# Reading a Nanobody Interface, One Substitution at a Time

One exposed tyrosine, sitting on a loop, is the landmark of this site. In the starting design, four binder residues rested against its flat, greasy ring. The target is a DUF7793 domain-containing protein from Flavobacteriaceae, and the binder is a nanobody, a single antibody domain that makes most of its contacts through three loops, CDR1, CDR2 and CDR3.

Target sequence: MKKSFENSYATYSLVNNILCVSYKKGQLITLPAAKKIVSDRLRLQDHISLPVLCNISDFQYANYAARNYLAHTGSLLTQAVAIVCADIEQQSMSTYFIDVCVPSVPTRVFLDEPSAFQFLHNYKKVRL

Starting binder sequence: QVKLQQSGGGLVQPGGSLRLSCAASESIFSFLAMGWYRQAPGNQRELVATIIGKDKTFYADSVKGRFTISRDNAKNTVYLQMNNLEPGDTAVYYCNLERLLGDGPSREYWGQGTQVTVSS

A model of the two together, with the target as the first chain:
């Protein structure tokens, strides 16, 4: 069964037991949007906790209320979060937001998906 | 405590223009994002325009091409220039500033609101 989903704000796909969320271009993320993004992620996860990759390369803006929600309540059923940025400016801003919002789970910022997947691999469930 | 004092607004005919101002009580270099929200009766408050960092701007689709957000660092003031106004722009407009750095309990500050009414 294909494990992907799309709404107005993001696309979701399951890749090797890592949930990938890619934010869509042109969207303004306020609190209602953040709640929808999390709600749809939780439905896709069906009670299974997963490491999450958030690709924000096409992302424009989330206001403070949305960012704070994503960092705390939005961490439900996540083991760790990797944020993939398009450039160093986006990376610096994301690192600052992590320092301010203090996410509930291990959260790191990357400039490429391969490095992000390597980080998240450490948080996959350990057999036995 | 940062204080935000709004000015501008009022009654204007369709197609007209207004400029809203939001003066902060301290340097706006302290703020990551500076924006304008609006709320019409019975509706939720919605983001209209924001400046992020030095000069990155974002506009809601409904105002794109008609509204321009700007700032004057010397006056610690954020502006919203509203052109070609339509009756659907009628709302109370609020400025909002999000702190870049600092230890205070608040990360956001809101202006008192100013009424904009577009009617014939």
């Amino acid at each position: 069964m294909k494990k992907s989903f799309e709404n107005s704000y993001a696309t979701y796909s399951l890749v090797n037991n890592i949930l990938c969320v890619s934010y869509k271009k042109g969207q303004l993320i306020t609190l209602p949007a953040a709640k929808k993004i999390v709600s749809d992620r939780l439905r896709l996860q069906d009670h299974i906790s997963l490491p999450v990759l958030c690709n924000i390369s096409d992302f424009q803006y989330a206001n403070y209320a949305a960012r704070n929600y994503l960092a705390h309540t939005g961490s439900l059923l996540t083991q760790a979060v990797a944020i993939v940025c398009a450039d160093i400016e986006q990376q610096s801003m994301s690192t600052y937001f992590i320092d301010v919002c203090v996410p509930s789970v291990p959260t790191r910022v990357f400039l490429d998906e391969p490095s992000a997947f390597q980080f998240l691999h450490n948080y996959k469930k350990v057999r036995l | 405590q940062v204080k935000l004092q709004q000015s501008g607004g009022g009654l204007v005919q369709p197609g007209g223009s207004l400029r809203l101002s939001c003066a902060a009580s301290e340097s706006i270099f302290s703020f990551l994002a500076m924006g304008w929200y609006r709320q019409a009766p019975g509706n939720q408050r919605e983001l209209v325009a924001t400046i992020i960092g030095k000069d990155k701007t974002f506009y809601a689709d409904s105002v794109k091409g008609r509204f321009t957000i700007s700032r004057d660092n010397a006056k610690n003031t954020v502006y919203l220039q509203m052109n070609n106004l339509e009756p659907g722009d009628t709302a109370v407009y609020y400025c909002n500033l999000e702190r870049l750095l600092g230890d205070g309990p608040s990360r956001e500050y809101w202006g008192q609101g100013t009424q904009v009414t577009v009617s014939s």

Residues are numbered sequentially along each chain shown, not by an antibody scheme. The landmark is target Tyr61, and binder residues Ala33, Leu47, Thr50 and Ile52 surrounded it. Nearby, binder Tyr37 hydrogen-bonded to target Asn63, and Phe58 covered target Leu28 and Gln60. CDR3 lay over two more target tyrosines, Tyr64 and Tyr96, and its Glu98 formed a salt bridge with target Arg67. From CDR1, Leu32 touched target Met93 and Phe97.

Structures and outcomes here are computed, not measured: a structure prediction model built each complex, and how it scored the interface decided whether a change counted as a gain or a loss. Each variant is compared with the running best, which at first is the starting design.

## CDR3 over Tyr64 and Tyr96

The first variant carried Asp103 to Pro, in the part of CDR3 that had no steady contact with the target. With this substitution, the binder was predicted to bind the target as before, and the running best stayed unchanged. Pro103 also made no steady contact, although Glu98 gained a hydrogen bond to target Tyr61. A side chain that faces away from the target probably has little direct influence on binding.

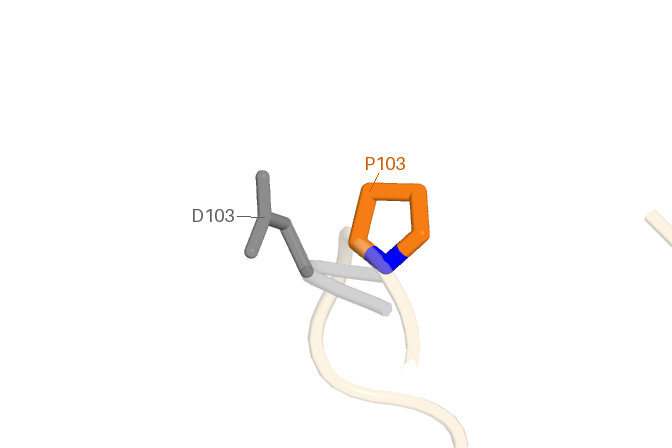
Asp103 to Pro, with the old side chain in gray and the new one in orange; target residues are blue in these close-ups, but none lies near enough to be drawn here. The close-ups each come from a single predicted structure, whose polar contacts are dashed; the description keeps to bonds found in a majority of the models.

The next variant paired Phe58 to Val, in CDR2, with Glu108 to Tyr, in CDR3. Phe58 had covered target Leu28 and Gln60, while Glu108 had rested on target Tyr64. The predicted direction for binding was downward, so neither substitution was kept. The model could not place either new side chain with confidence, so there are no new contacts to interpret. Valine is much smaller than phenylalanine and may have left a gap, but the pair cannot be separated.

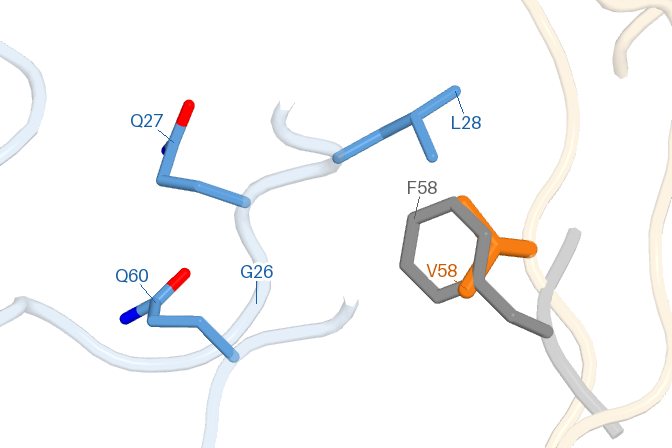
Phe58 to Val, shown with target residues Gly26, Gln27, Leu28 and Gln60.

Leu100 to Tyr came next. Leu100 lay against target Tyr96 and hydrogen-bonded to it through its own backbone. With tyrosine there, this binder was predicted to grip the target about the same, and leucine stayed. Tyr100 kept both contacts. Either side chain offers a nonpolar surface to the tyrosine ring, which may be why the exchange was neutral.

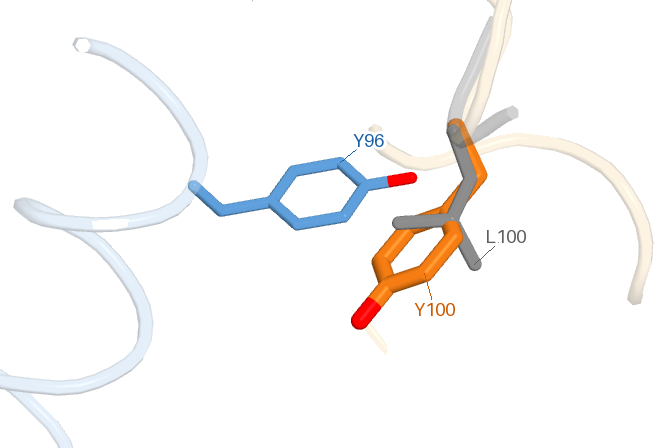
Leu100 to Tyr, shown with target residue Tyr96.

The following variant had Arg107 to Pro. Arg107 had touched target Tyr64 and Val100. The mutant was expected to bind the target just as the running best did, so it was not carried forward. Pro107 kept the contact with Tyr64 but lost Val100. Meanwhile, binder Glu98 gained hydrogen bonds to target Tyr61 and to the backbone of target Tyr64, which may have offset the loss.

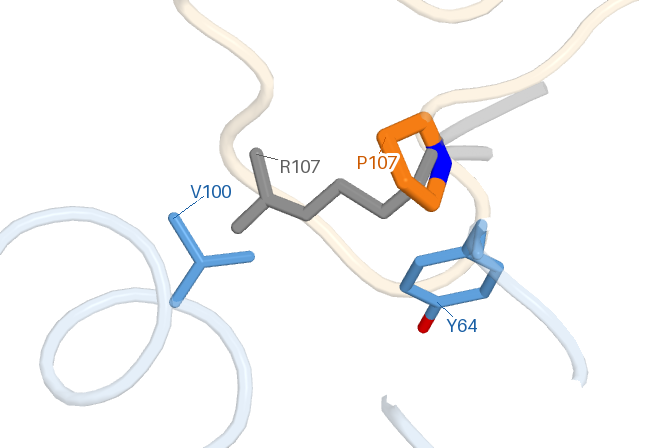
Arg107 to Pro, shown with target residues Tyr64 and Val100.

## CDR2 and CDR3 Together

Another pair joined Phe58 to Tyr with Leu101 to Tyr. Phe58 covered target Leu28 and Gln60; Leu101 lay on target Tyr96 and hydrogen-bonded to it through its backbone. The binder carrying both was predicted to bind the target as readily as before, and the running best stood. The modelled pose shifted. Tyr58 kept Leu28 only, Tyr101 touched Met93 and Tyr96, and binder Leu47 exchanged Tyr61 for Thr30. Glu98 also gained a hydrogen bond to Tyr61. With contacts both won and lost, the level result is plausible, but it says little about either substitution alone.

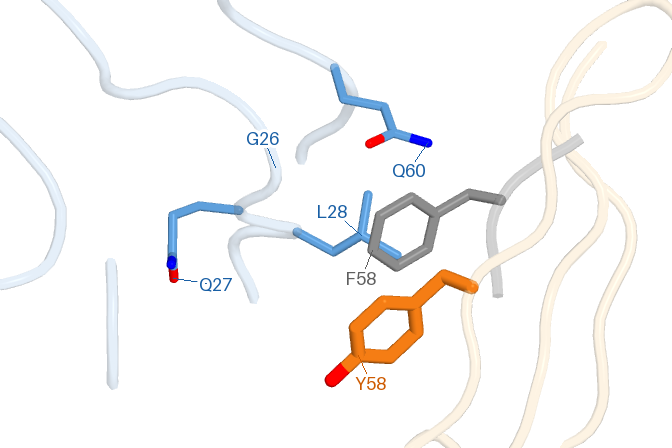
Phe58 to Tyr, shown with target residues Gly26, Gln27, Leu28 and Gln60.

Glu108 to Trp was then tried alone. Glu108 still rested on target Tyr64. For binding to the target, the predicted direction was downward, and glutamate was retained. The model gave no reliable position for Trp108. Tryptophan is far bulkier than glutamate, so crowding is a reasonable suspicion, though the contacts cannot confirm it.

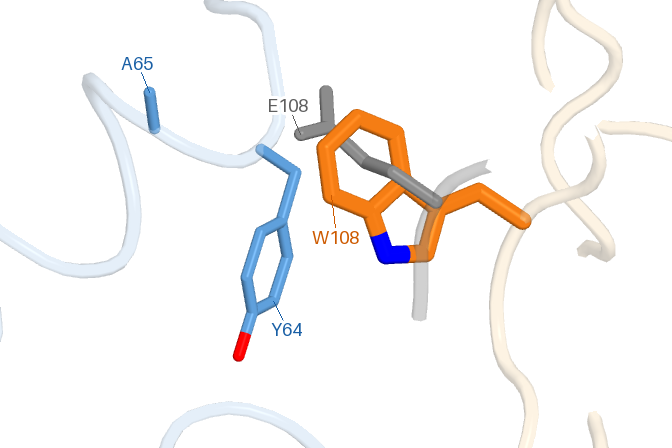
Glu108 to Trp, shown with target residues Tyr64 and Ala65.

The next pair was Thr50 to Trp, in CDR2, and Leu101 to Ile, in CDR3. Thr50 sat against target Tyr61, and Leu101 against Tyr96 with its backbone hydrogen bond. With both changes, this binder was predicted to grip the target worse, and both were dropped. Neither new side chain was placed with confidence. The large tryptophan may have been hard to fit where a small threonine had been, but the result belongs to the pair.

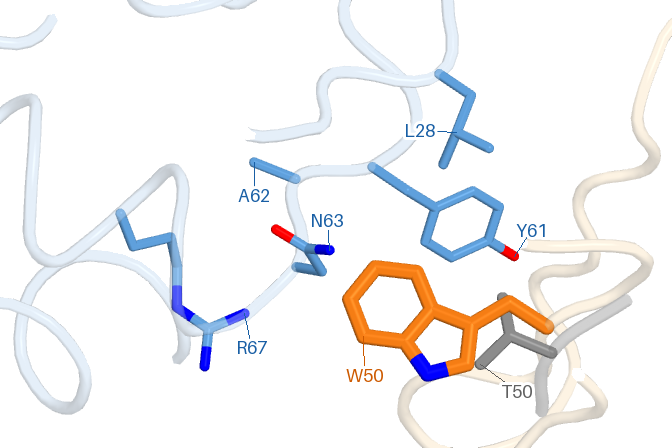
Thr50 to Trp, shown with target residues Leu28, Tyr61, Ala62, Asn63 and Arg67.

Ile52 to Val and Leu100 to Arg were also introduced together. Ile52 touched target Tyr61; Leu100 lay on Tyr96 and held its backbone hydrogen bond. The double mutant was predicted to bind the target more avidly than the running best, and it became the new running best. Val52 stayed on Tyr61, while Arg100 only grazed Tyr96. Elsewhere, binder Lys56 reached target Glu89 and Leu101 reached Val100, while Arg107 let go of Val100. Arginine adds positive charge near acidic target residues, which may have helped, but this variant alone cannot divide the credit.

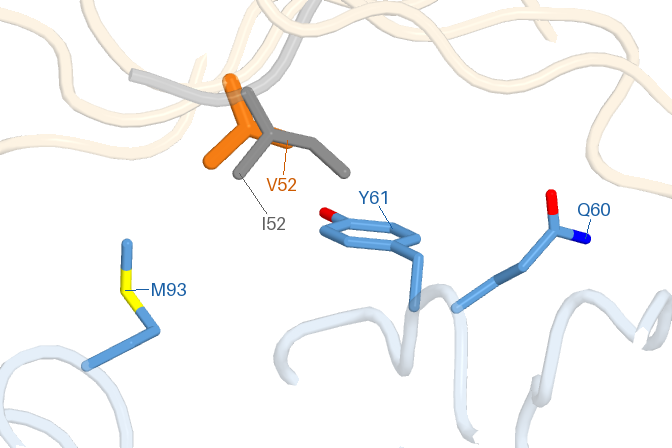
Ile52 to Val, shown with target residues Gln60, Tyr61 and Met93.

## CDR3 Side Chains on the New Background

On this new background, Glu108 to Leu was tried. Glu108 continued to rest on target Tyr64. With leucine there, the binder was predicted to bind the target as before, and glutamate stayed. Leu108 kept the contact with Tyr64. The negative charge therefore seems dispensable here, whereas the much bulkier tryptophan had scored worse.

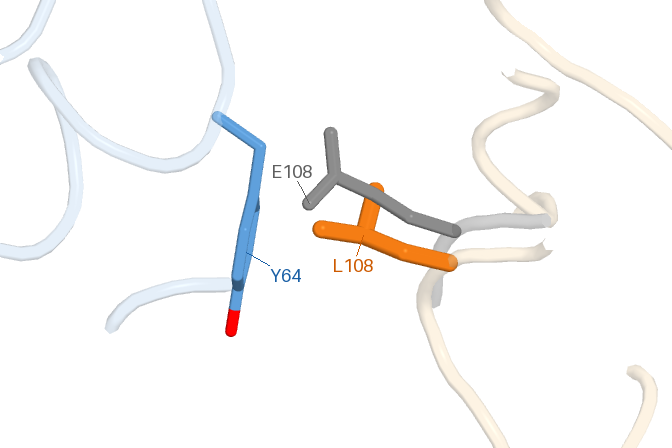
Glu108 to Leu, shown with target residue Tyr64.

Leu101 to Tyr now appeared alone. In the running best, Leu101 touched target Tyr96 and Val100 and made a backbone hydrogen bond to Tyr96. The predicted direction for binding was neither up nor down, and leucine remained. Tyr101 reproduced every one of those contacts, a simple likely reason for the unchanged result.

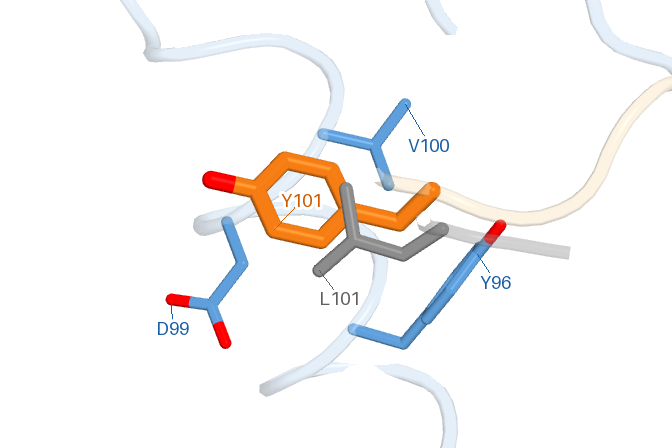
Leu101 to Tyr, shown with target residues Tyr96, Asp99 and Val100.

Arg100 to Tyr followed. Arg100 made only glancing contact with target Tyr96. With tyrosine instead, this binder was predicted to grip the target worse, so arginine was kept. Tyr100 grazed Tyr96 just as lightly, so the listed contacts do not explain the drop. Loss of positive charge near target Asp99 is one possibility.

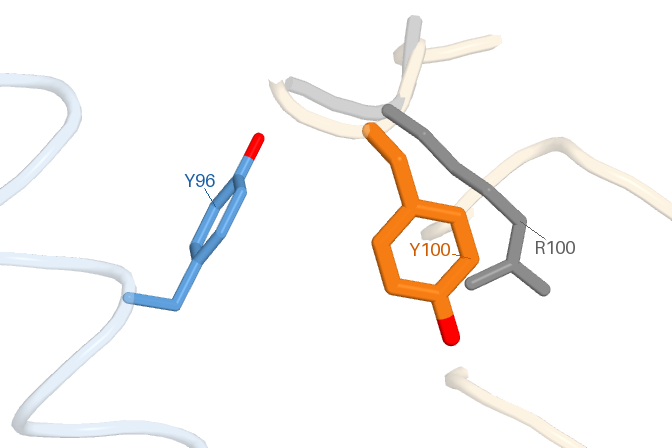
Arg100 to Tyr, shown with target residue Tyr96.

## Thr50 against Tyr61

Thr50 to Ser removed a single methyl group from a side chain resting on target Tyr61. The mutant was predicted to bind the target less avidly than the running best, and threonine stayed. Ser50 still touched Tyr61, and Arg100 gained a backbone hydrogen bond to Tyr96, but Leu101 lost Val100. The missing methyl may have left a little less nonpolar surface against the ring.

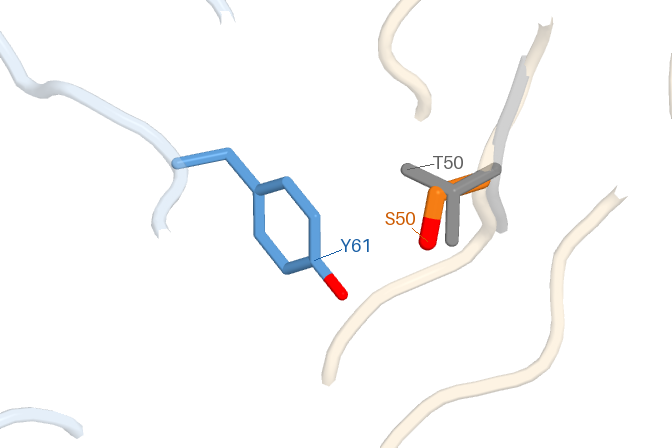
Thr50 to Ser, shown with target residue Tyr61.

Thr50 to Tyr went the other way in size, at the same spot against target Tyr61. With this substitution, the binder was predicted to bind the target far less readily, and it was not carried forward. The model had no confident placement for Tyr50. A large ring may simply be too big for the space that threonine occupies.

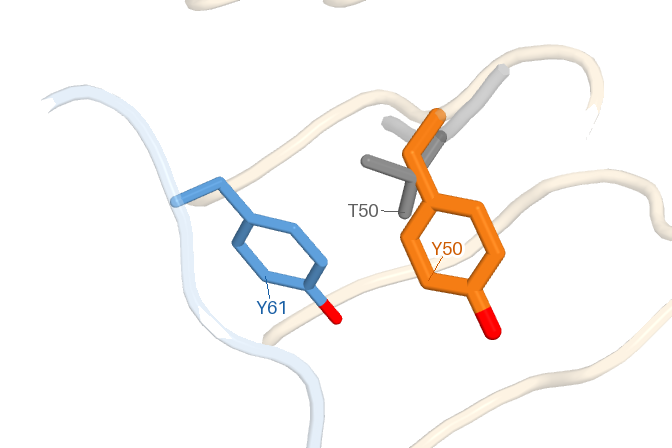
Thr50 to Tyr, shown with target residue Tyr61.

## CDR1 beside Tyr96

Attention moved to CDR1 with Leu32 to Tyr. In the running best, Leu32 touched target Met93 and Tyr96. The predicted direction for binding was upward, and by a large margin, so Tyr32 was carried forward. It kept Tyr96 but not Met93, and binder Leu101 lost both its contact with Tyr96 and its backbone hydrogen bond there. The gain thus came despite fewer listed contacts; an aromatic ring facing another aromatic ring may be part of the reason.

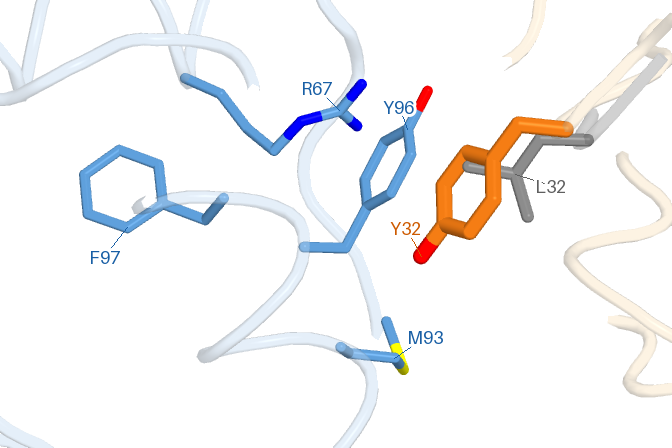
Leu32 to Tyr, shown with target residues Arg67, Met93, Tyr96 and Phe97.

## The Far Side of CDR3

Leu101 to Ile and Arg107 to Ser were tried together next. Leu101 now touched target Asp99 and Val100, while Arg107 lay on Tyr64 and hydrogen-bonded to Tyr96. With both replaced, this binder was predicted to grip the target worse, and the running best held. Ile101 only brushed Tyr96, and Ser107 only brushed Tyr64. Serine is much shorter than arginine, which may account for some of the lost contact, but the two effects cannot be separated.

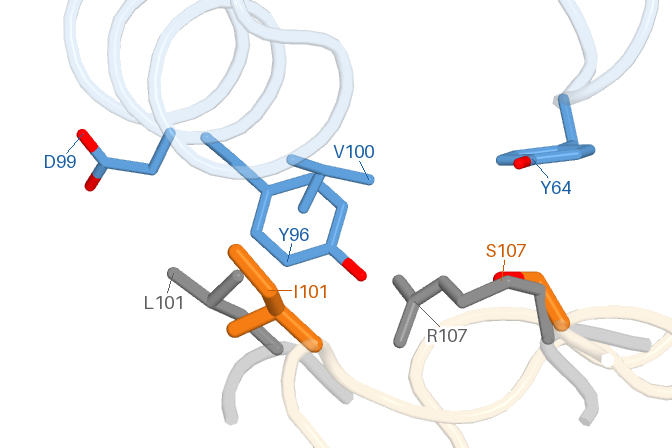
Leu101 to Ile with Arg107 to Ser, shown with target residues Tyr64, Tyr96, Asp99 and Val100.

Pro105 to Arg changed a CDR3 residue that had no steady contact with the target. The mutant was predicted to bind the target more avidly than the running best and replaced it. Arg105 lightly touched target Val100, Cys101 and Val102. Around it, Glu98 gained Tyr96, and Arg100 gained Tyr96 and Val100, while Phe58 lost Leu28 and Leu101 lost Asp99 and Val100. Arginine's greater length probably let it reach a surface that proline did not.

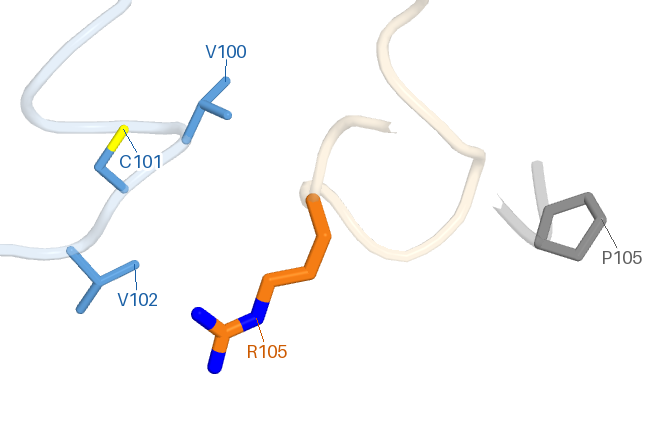
Pro105 to Arg, with the old binder laid onto the new pose and target residues Val100, Cys101 and Val102 shown.

Next door, Ser106 to Ala was tried. Ser106 hydrogen-bonded to target Tyr64 through its backbone. With alanine, the binder was predicted to bind the target as before, and serine stayed. Ala106 rested on Tyr64 instead, and new salt bridges joined Lys56 to Glu89 and Arg100 to Asp99. Serine's hydroxyl had no listed contact of its own, so losing it may have cost little.

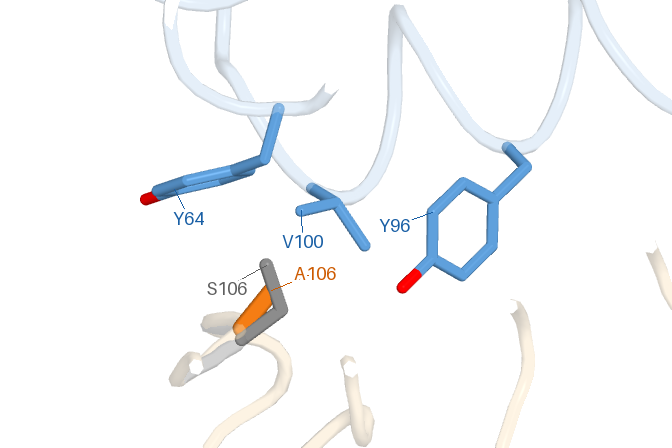
Ser106 to Ala, shown with target residues Tyr64, Tyr96 and Val100.

## Charge at Position 50

The last variant carried Thr50 to Asp, again at the contact with target Tyr61. The predicted direction for binding was downward, and steeply, so threonine stayed. Asp50 had no confident placement. A negative charge is probably a poor substitute for threonine's methyl group against an aromatic ring.

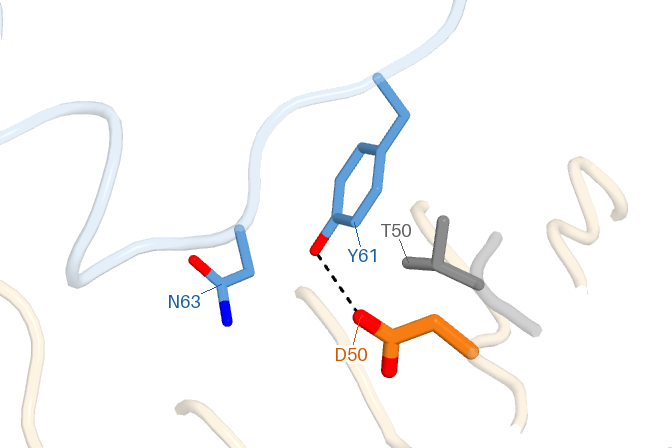
Thr50 to Asp, shown with target residues Tyr61 and Asn63.

The overall best was therefore the Pro105 to Arg variant, which also carried Tyr32, Val52 and Arg100. Its predicted binding was far better than that of the starting design, with a confidently modelled interface.

Final binder sequence: QVKLQQSGGGLVQPGGSLRLSCAASESIFSFYAMGWYRQAPGNQRELVATIVGKDKTFYADSVKGRFTISRDNAKNTVYLQMNNLEPGDTAVYYCNLERRLGDGRSREYWGQGTQVTVSS

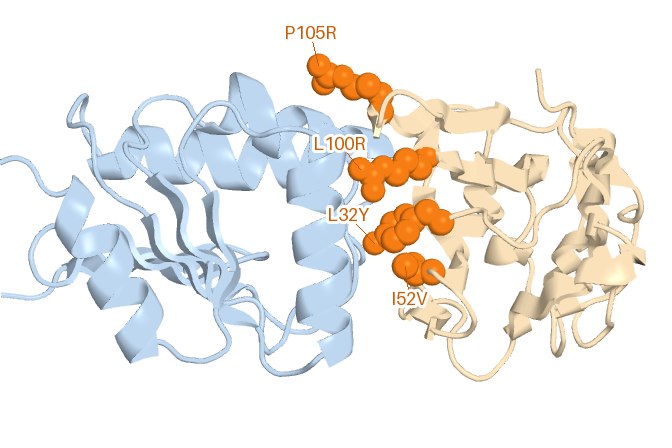
The whole final complex, with the target in pale blue, the binder in pale orange, and the side chains that differ from the start as orange spheres.

## What This Target Wants from a Binder

The predictions favor a snug, largely nonpolar cover over target Tyr61. In the final model, Leu47, Thr50, Val52 and Phe58 supplied it. Position 50 was the most demanding: threonine outscored serine, tyrosine and aspartate, and tryptophan also fared worse, though in a pair. A small side chain with a methyl group is favored there; bulk and negative charge are best avoided. Valine is acceptable at position 52, but its own share of the gain is unknown.

Around target Tyr96, the predictions favor tyrosine at position 32, the largest gain from a single substitution. They also favor arginine at position 100, where tyrosine later scored worse, and at position 105, where proline had made no steady contact. Acidic Asp99 and Glu89 lie close by, so positive charge is a sensible feature to keep on this side, though charge as the cause remains an inference.

Over target Tyr64, position 108 tolerated glutamate or leucine, while tryptophan scored worse, as did tyrosine in a pair; very large side chains look risky. At position 101, leucine and tyrosine were interchangeable, and isoleucine appeared only in losing pairs, so its own effect is unresolved. Glu98, bonded to target Arg67, and Tyr37, bonded to target Asn63, were never varied. Their modelled contacts are a reason to preserve them, not proof that they are essential.